Designing a nanobody against a tetratricopeptide repeat protein

Target, a tetratricopeptide repeat protein from Streptomyces lunaelactis: MCEQRLGKEDGTTVLATGNLAGSLFGLGEYRTALTLYQDMHRRRRRASGENSLVTLHAEANIAITLHKLGDYEEARAINADLLPRFERAAGKDHSGTTLTRSRLVMNLRALGRDEEADEVHGGIPRF

Starting nanobody, numbered sequentially along its chain: DVQLQASGGGSVQAGGSLRLSCVASQNISRILFMGWYRQVPGSQRERVALITSNRPNLAGSVEGRFTISRDNAKNSIYLQMNNLKPEDSAVYYCRAYSSGDYWGQGTQVTVSS

The predicted pose of the binder on its target:
Amino acid sequence: MCEQRLGKEDGTTVLATGNLAGSLFGLGEYRTALTLYQDMHRRRRRASGENSLVTLHAEANIAITLHKLGDYEEARAINADLLPRFERAAGKDHSGTTLTRSRLVMNLRALGRDEEADEVHGGIPRF
Amino acid sequence: DVQLQASGGGSVQAGGSLRLSCVASQNISRILFMGWYRQVPGSQRERVALITSNRPNLAGSVEGRFTISRDNAKNSIYLQMNNLKPEDSAVYYCRAYSSGDYWGQGTQVTVSS
Repeated sequence: MCEQRLGKEDGTTVLATGNLAGSLFGLGEYRTALTLYQDMHRRRRRASGENSLVTLHAEANIAITLHKLGDYEEARAINADLLPRFERAAGKDHSGTTLTRSRLVMNLRALGRDEEADEVHGGIPRF
Repeated sequence: DVQLQASGGGSVQAGGSLRLSCVASQNISRILFMGWYRQVPGSQRERVALITSNRPNLAGSVEGRFTISRDNAKNSIYLQMNNLKPEDSAVYYCRAYSSGDYWGQGTQVTVSS
């Protein structure tokens, strides 16, 4: 298996795992994609730290996948924590920050929490 | 791997209180979320409460009655359950979600009318 032969921390192996996870996600294989995104998150956190942008993006991928699986509150909880961490790391206008805000709104609407979603949409996070 | 030990269940009268504890074998600050779920035999597990580094969230049916909190120094989360009702009777499971999805053994809560 590619991961075993190249080692899990190898840049080629990390890229291949990310491409596979994205392809599985695009095919609707969300549980399998989730397993790969969790592995990527663990590896990025170990290599670059809890608040690096690559780690935050890995957490974002986990939250998106949980949402697709119907785990809306679990996804919301991750995104609510993630939003201020993106803002601190990259600023309010960074694509990671704005996308996380949009995804938090989507979580809240799926949960029927429209008043909270409207507050987040207006740029005032509700944590 | 994360190992979870849940405790604090028991039998109480309606209107009573219980405090559940869950101790994690690793630093819980590295965990994406922890939470409490409950299950009555023959039913699916139901989410009761979640907590991340910042914020608790409670299910609507327990809002105002239950509180979730965490203590990073003790690698623990807690569920304070007040004004208990017979419908709160269930096995309560602690969950940690990080590089994997880990569940504790469960602790029985029984509320009699």

Every structure and outcome here is a computational prediction, with no laboratory measurement behind it.

1. The first variant carries binder mutations R30D and Y97F. R30, in CDR1, makes a backbone hydrogen bond to target R45, and Y97, in CDR3, lies against target Q38 and L66. Versus the starting sequence, it is predicted to bind far better. D30 rests against R45, F97 adds target L34 and I62, and binder L32 gains target I78. Removing a positive charge beside an arginine and a hydroxyl among nonpolar residues could each help. This variant becomes the parent sequence, on which mutations are made until one improves on it.

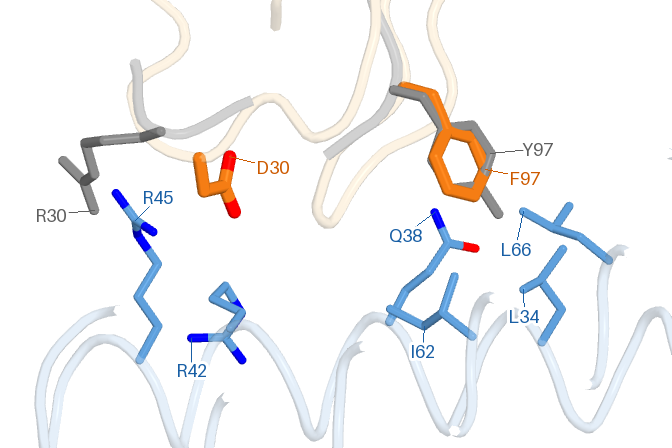
R30D and Y97F near target L34, Q38, R45, I62 and L66, with old side chains gray, new ones orange and target residues blue. Each close-up shows one of several predicted models, with close polar atoms joined by dashes; only those that persist from model to model count as bonds in the text.

2. S98N and S99D alter CDR3, where S98 makes a backbone hydrogen bond to target Q38 and S99 touches target R42. Carrying both, the modelled complex appears much less stable than with the parent sequence. N98 keeps the bond, but D99 leaves R42 and only grazes Q38, and binder L32 loses target I78. An acid placed near an arginine does not guarantee a salt bridge.

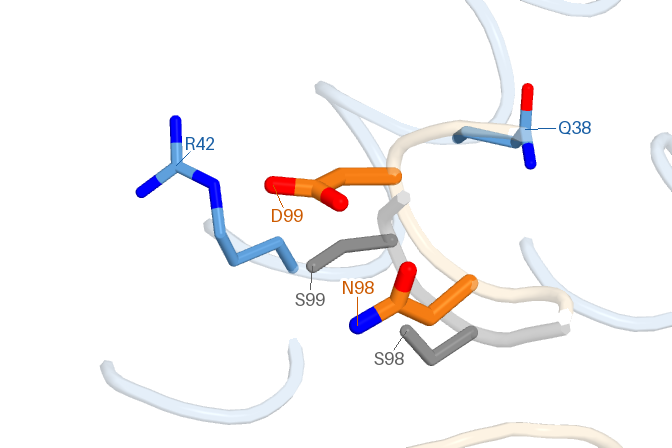
S98N and S99D beside target Q38 and R42.

3. S98L alone replaces the serine bonded to target Q38. Benchmarked against the parent sequence, this variant ranks lower for predicted binding. L98 reaches target H41 and I78, but the Q38 bond disappears, as does the backbone hydrogen bond between binder S29 and target R45. Accommodating leucine probably shifts the loops.

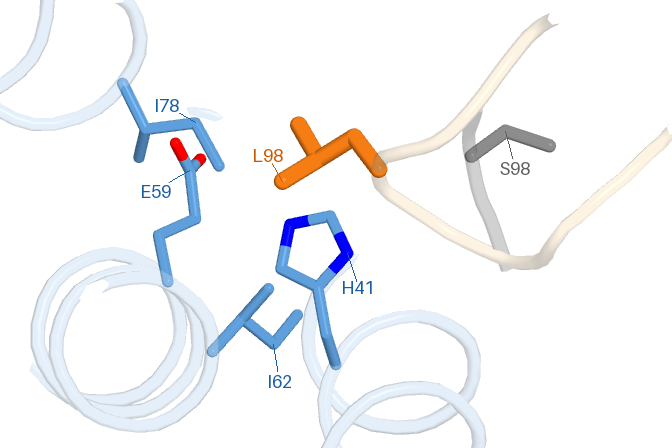
S98L with target H41, E59, I62 and I78.

4. L32W and S99L come together. L32, in CDR1, nestles among target H41, E59, I62 and I78, while S99 touches target R42. Versus the parent sequence, the variant is predicted to bind far worse. It cannot be placed reliably on the target. Tryptophan may overfill the leucine's site, although S99L could also contribute.

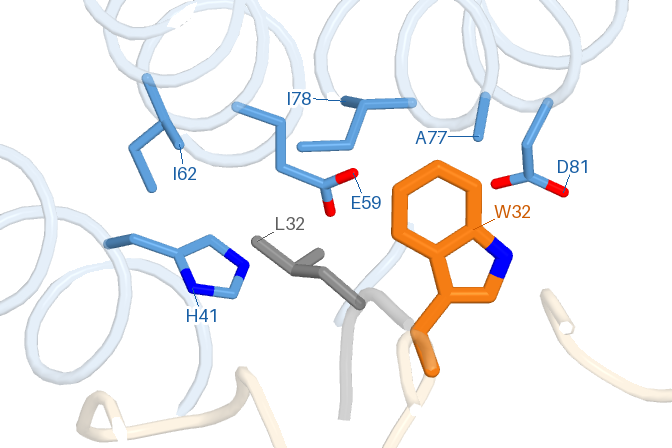
L32W laid onto the parent pose, among target H41, E59, I62 and I78.

5. L32N changes the same enclosed leucine, and N57K replaces a CDR2 residue that hydrogen-bonds to target E73. With these mutations, the modelled complex appears much less stable than the parent's. No dependable binding arrangement emerges. Burying a polar amide beside two isoleucines is plausibly costly, but that cannot be separated from the lysine's effect.

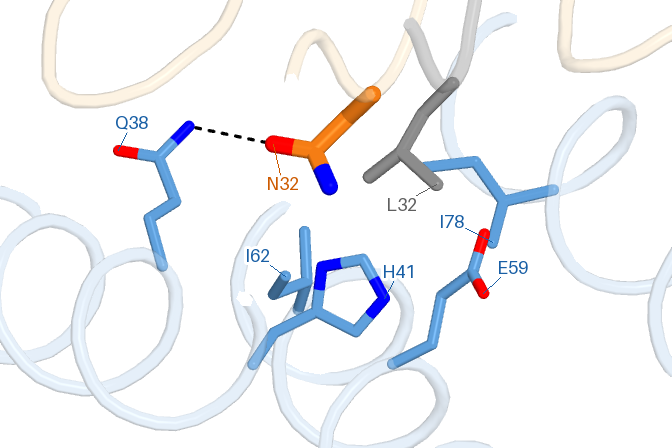
L32N with target H41, E59, I62 and I78.

6. R55L and G100L introduce two leucines. R55, in CDR2, contacts target F127, and G100, in CDR3, just brushes target Q38. Benchmarked against the parent sequence, the variant ranks lower for predicted binding. L55 finds no lasting partner, and L100 still only brushes Q38. Losing F127 may matter, since arginine's flat, charged tip suits an aromatic ring.

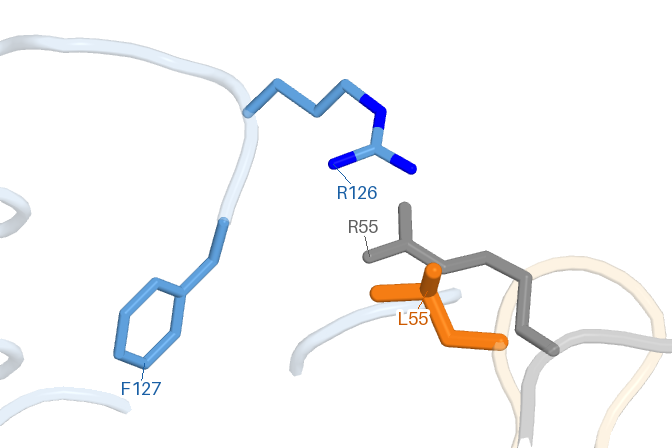
R55L near target R126 and F127.

7. R55L is now paired with S99Y, changing the residues that touch target F127 and R42, respectively. Versus the parent sequence, this variant is expected to bind worse. L55 moves to target A80, Y99 lies against target H41 and R42, and binder D30 forms a salt bridge with target R45. These gains do not offset whatever is lost, which may again be the F127 contact.

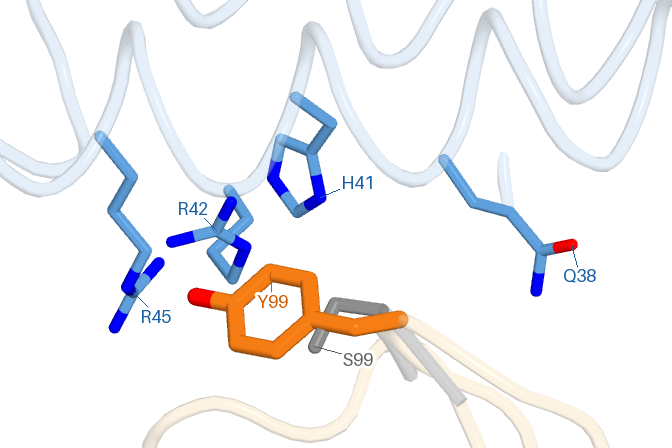
S99Y with target Q38, H41, R42 and R45.

8. L50H and R55V both fall in CDR2, where L50 rests on target E73 and E74 and R55 on target F127. Carrying the pair, the computed complex appears far less stable than the parent's. Its geometry is too uncertain to assign contacts. Histidine may fit this helix surface less well than leucine, or the loss of R55 may be responsible.

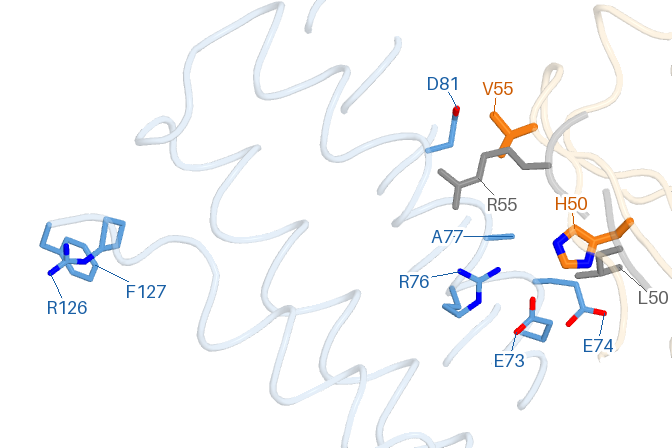
L50H and R55V with target E73, E74, A77 and F127.

9. F33W changes a CDR1 ring lying against target E74 and I78, while S99G removes the side chain at the contact with target R42. Set against the parent sequence, the variant ranks far lower for predicted binding. No trustworthy placement is found. A larger ring could crowd the helix, and glycine could loosen CDR3.

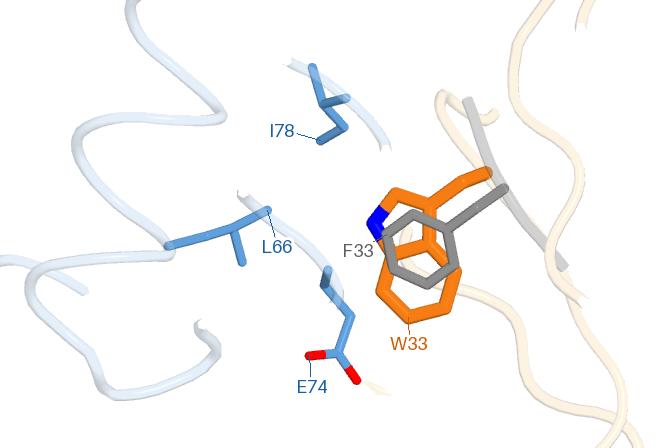
F33W beside target L66, E74 and I78.

10. R55H and R95H replace two arginines: R55 touches target F127, and R95, in CDR3, forms a salt bridge with target E74. Versus the parent sequence, predicted binding is far worse. The nanobody has no well-defined position on the target. Histidine is shorter and mostly uncharged, so it probably reproduces neither interaction well.

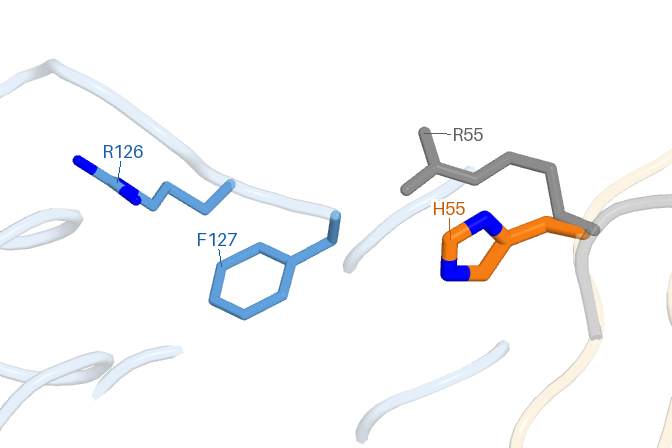
R55H laid onto the parent pose, near target R126 and F127.

11. D30R restores arginine beside target R45, and F97L replaces the ring touching target L34, Q38, I62 and L66. Carrying both, the modelled complex appears much less stable than the parent's. There is no reliable structure to inspect, but charge repulsion and a poorly filled nonpolar patch are both reasonable explanations.

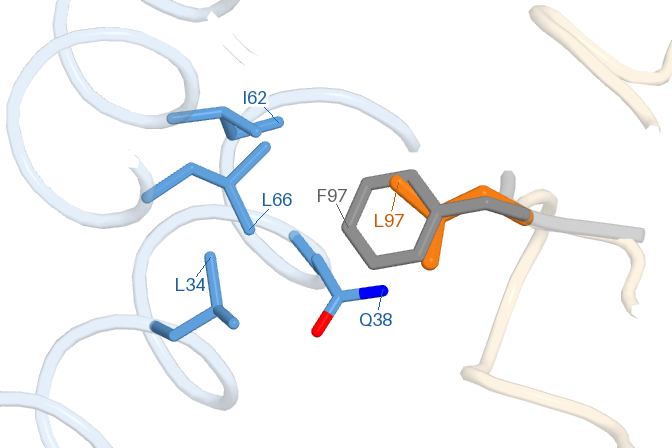
F97L laid onto the parent pose, with target L34, Q38, I62 and L66.

12. F97L is now made alone, at that same patch of target L34, Q38, I62 and L66. Benchmarked against the parent sequence, it ranks far lower for predicted binding. L97 makes a backbone hydrogen bond to Q38 but keeps close packing only with L66. Being hydrophobic is apparently insufficient here, and the ring's breadth is probably needed to span the patch.

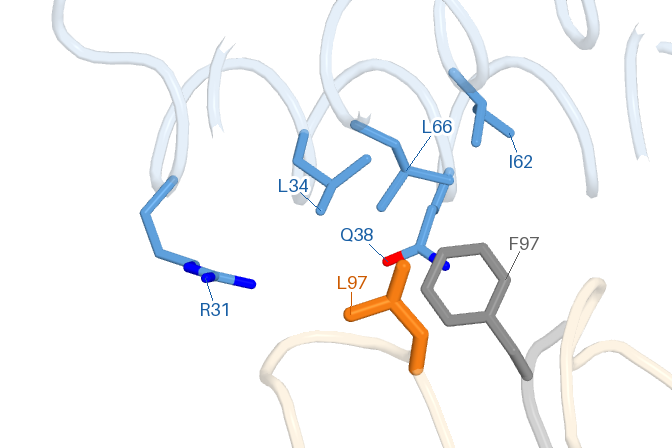
F97L with target L34, Q38, I62 and L66.

13. N57T and S99P change the residues that hydrogen-bond to target E73 and touch target R42. Versus the parent sequence, the variant is predicted to bind about equally well. T57 bonds to target R76 instead, and P99 stays against R42. Binder D30 gains a salt bridge to target R45 and binder T52 a contact with target D81, while binder S98 loses its bond to target Q38. The changes seem to cancel, and neither mutation is kept.

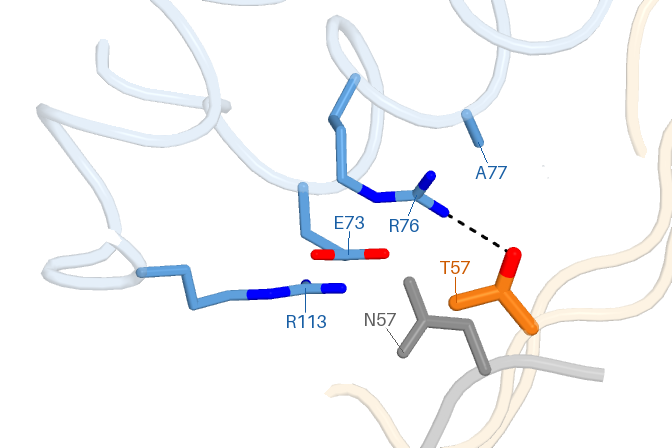
N57T near target E73, R76, A77 and R113.

14. S29F and S99F add two rings. S29, in CDR1, makes a backbone hydrogen bond to target R45, and S99 touches target R42. With both, the modelled complex appears less stable than the parent's. F29 retains the bond, F99 contacts target H41 and R42, and binder D30 forms a salt bridge with R45. The contacts do not explain the decline.

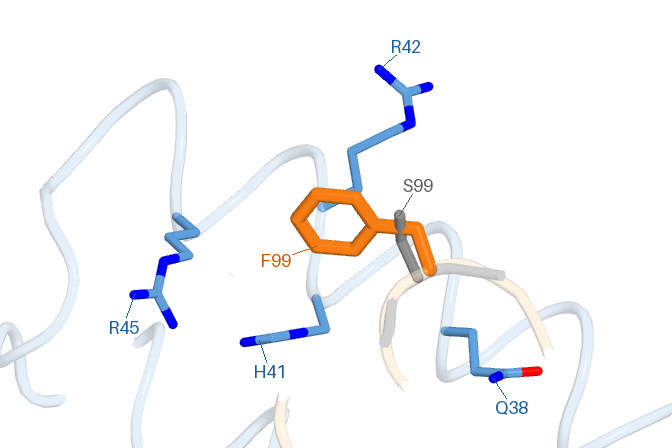
S99F with target Q38, H41, R42 and R45.

15. S99V changes only the serine against target R42. Benchmarked against the parent sequence, it ranks far lower for predicted binding. V99 still touches R42, so the contacts offer no reason. Size alone is unlikely, since variants with aromatic rings here lose less. Valine's branching next to the backbone may disfavor the loop's shape.

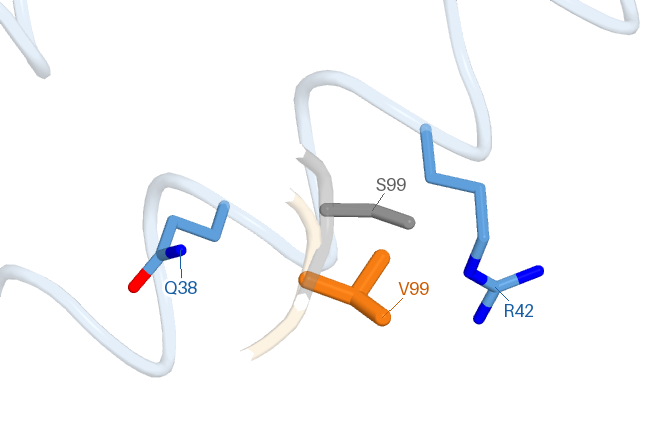
S99V beside target Q38 and R42.

16. N57S and S98G shrink two residues: N57 hydrogen-bonds to target E73, and S98 has a backbone hydrogen bond to target Q38. Versus the parent sequence, the variant is predicted to bind better. Both bonds survive, and binder S99 gains hydrogen bonds to target H41 and the backbone of target R42, although binder R95 loses its salt bridge to target E74. Glycine may let CDR3 settle closer, but neither mutation is tested alone. Both enter the parent sequence.

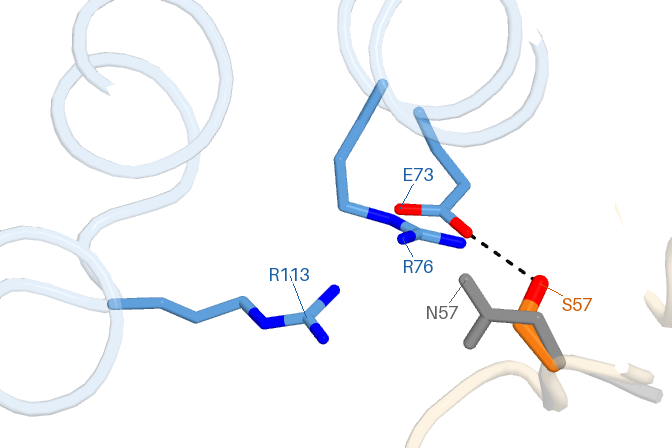
N57S near target E73, R76 and R113.

17. S53K replaces a CDR2 serine that hydrogen-bonds to target D81. Carrying it, the modelled complex appears about as stable as with the new parent sequence. K53 trades that bond for a salt bridge to target E50, but also approaches the positive charge of target R85. The gain and the costs probably balance, and S53 stays.

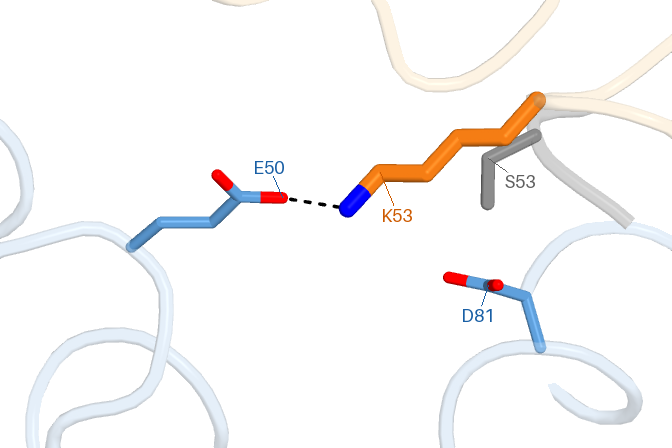
S53K with target E50 and D81.

18. I31F changes a CDR1 residue with no persistent target contact. Benchmarked against the parent sequence, the variant ranks higher for predicted binding. F31 has no persistent contact either, but binder D30 gains a salt bridge to target R45 as binder S29 loses its backbone bond to that arginine. The benefit is presumably indirect, through the shape of CDR1. I31F joins the parent sequence.

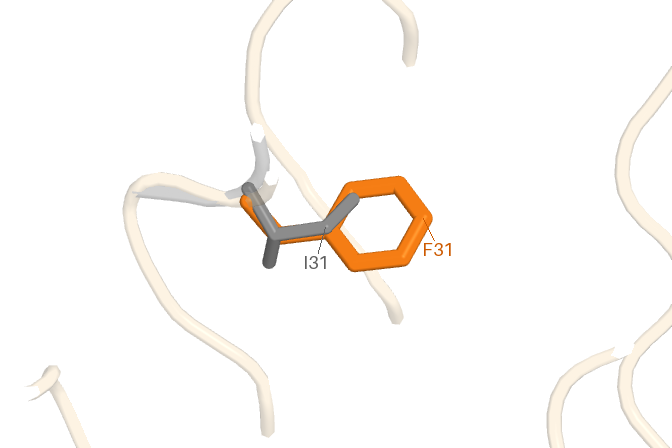
I31F, with no target residue close enough to be drawn.

19. G100F replaces a glycine that now makes a backbone hydrogen bond to target Q38. Versus the parent sequence, it is predicted to bind about equally well. F100 leans on target R42 instead, and binder D30 adds packing against target R45. New packing seems to offset the lost bond, and the mutation is not retained.

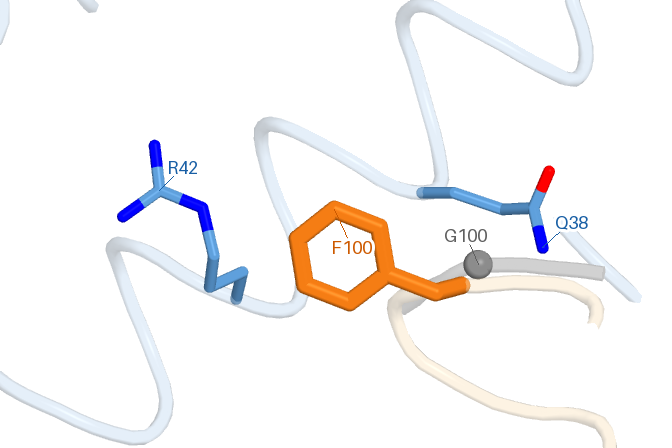
G100F beside target Q38 and R42.

The best design carries R30D, I31F, N57S, Y97F and S98G and is predicted to bind far better than the start. Its interface is modelled with confidence and again includes the salt bridge between binder R95 and target E74.

Final nanobody: DVQLQASGGGSVQAGGSLRLSCVASQNISDFLFMGWYRQVPGSQRERVALITSNRPSLAGSVEGRFTISRDNAKNSIYLQMNNLKPEDSAVYYCRAFGSGDYWGQGTQVTVSS

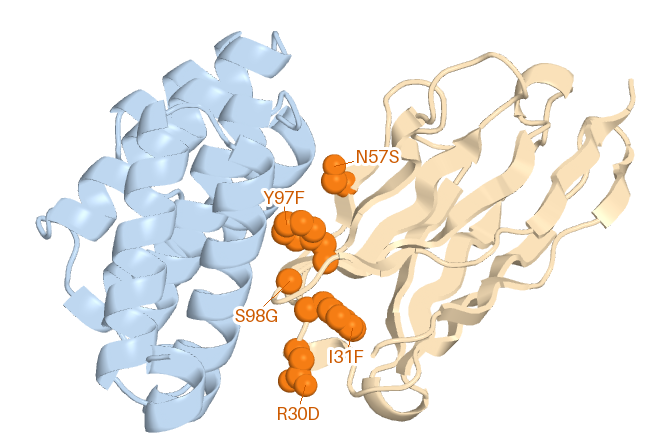
The whole final complex, with the target pale blue, the binder pale orange and side chains that differ from the start as orange spheres.

Against this target, the predictions favor a closely fitted nonpolar core on the helices. Binder F97 spans target L34, Q38, I62, L66 and I78, binder L32 sits among target H41, E59, I62 and I78, and binder F33 covers target E74 and I78. The evidence is clearest for phenylalanine at 97, since positions 32 and 33 are changed only alongside other mutations.

Around that core, they favor complementary charges and compact polar groups. Binder D30 pairs with target R45, binder R95 and Y37 with target E74, binder S53 and N54 with target D81, and binder S57 with target E73, on which binder R47 and L50 also rest. The small CDR3 residues G98, S99 and G100 hydrogen-bond along target Q38, H41 and R42, and phenylalanine at binder position 31 appears to help without steady contact.

The predictions argue against leucine at binder positions 97 or 98 and valine at 99. Less certainly, because the evidence comes from paired mutations, they disfavor arginine at 30, tryptophan at 32 or 33, asparagine at 32, and giving up L50, R55 or R95. They tolerate some substitution at 53, 57 and 100, but a new contact alone is no assurance of better predicted binding.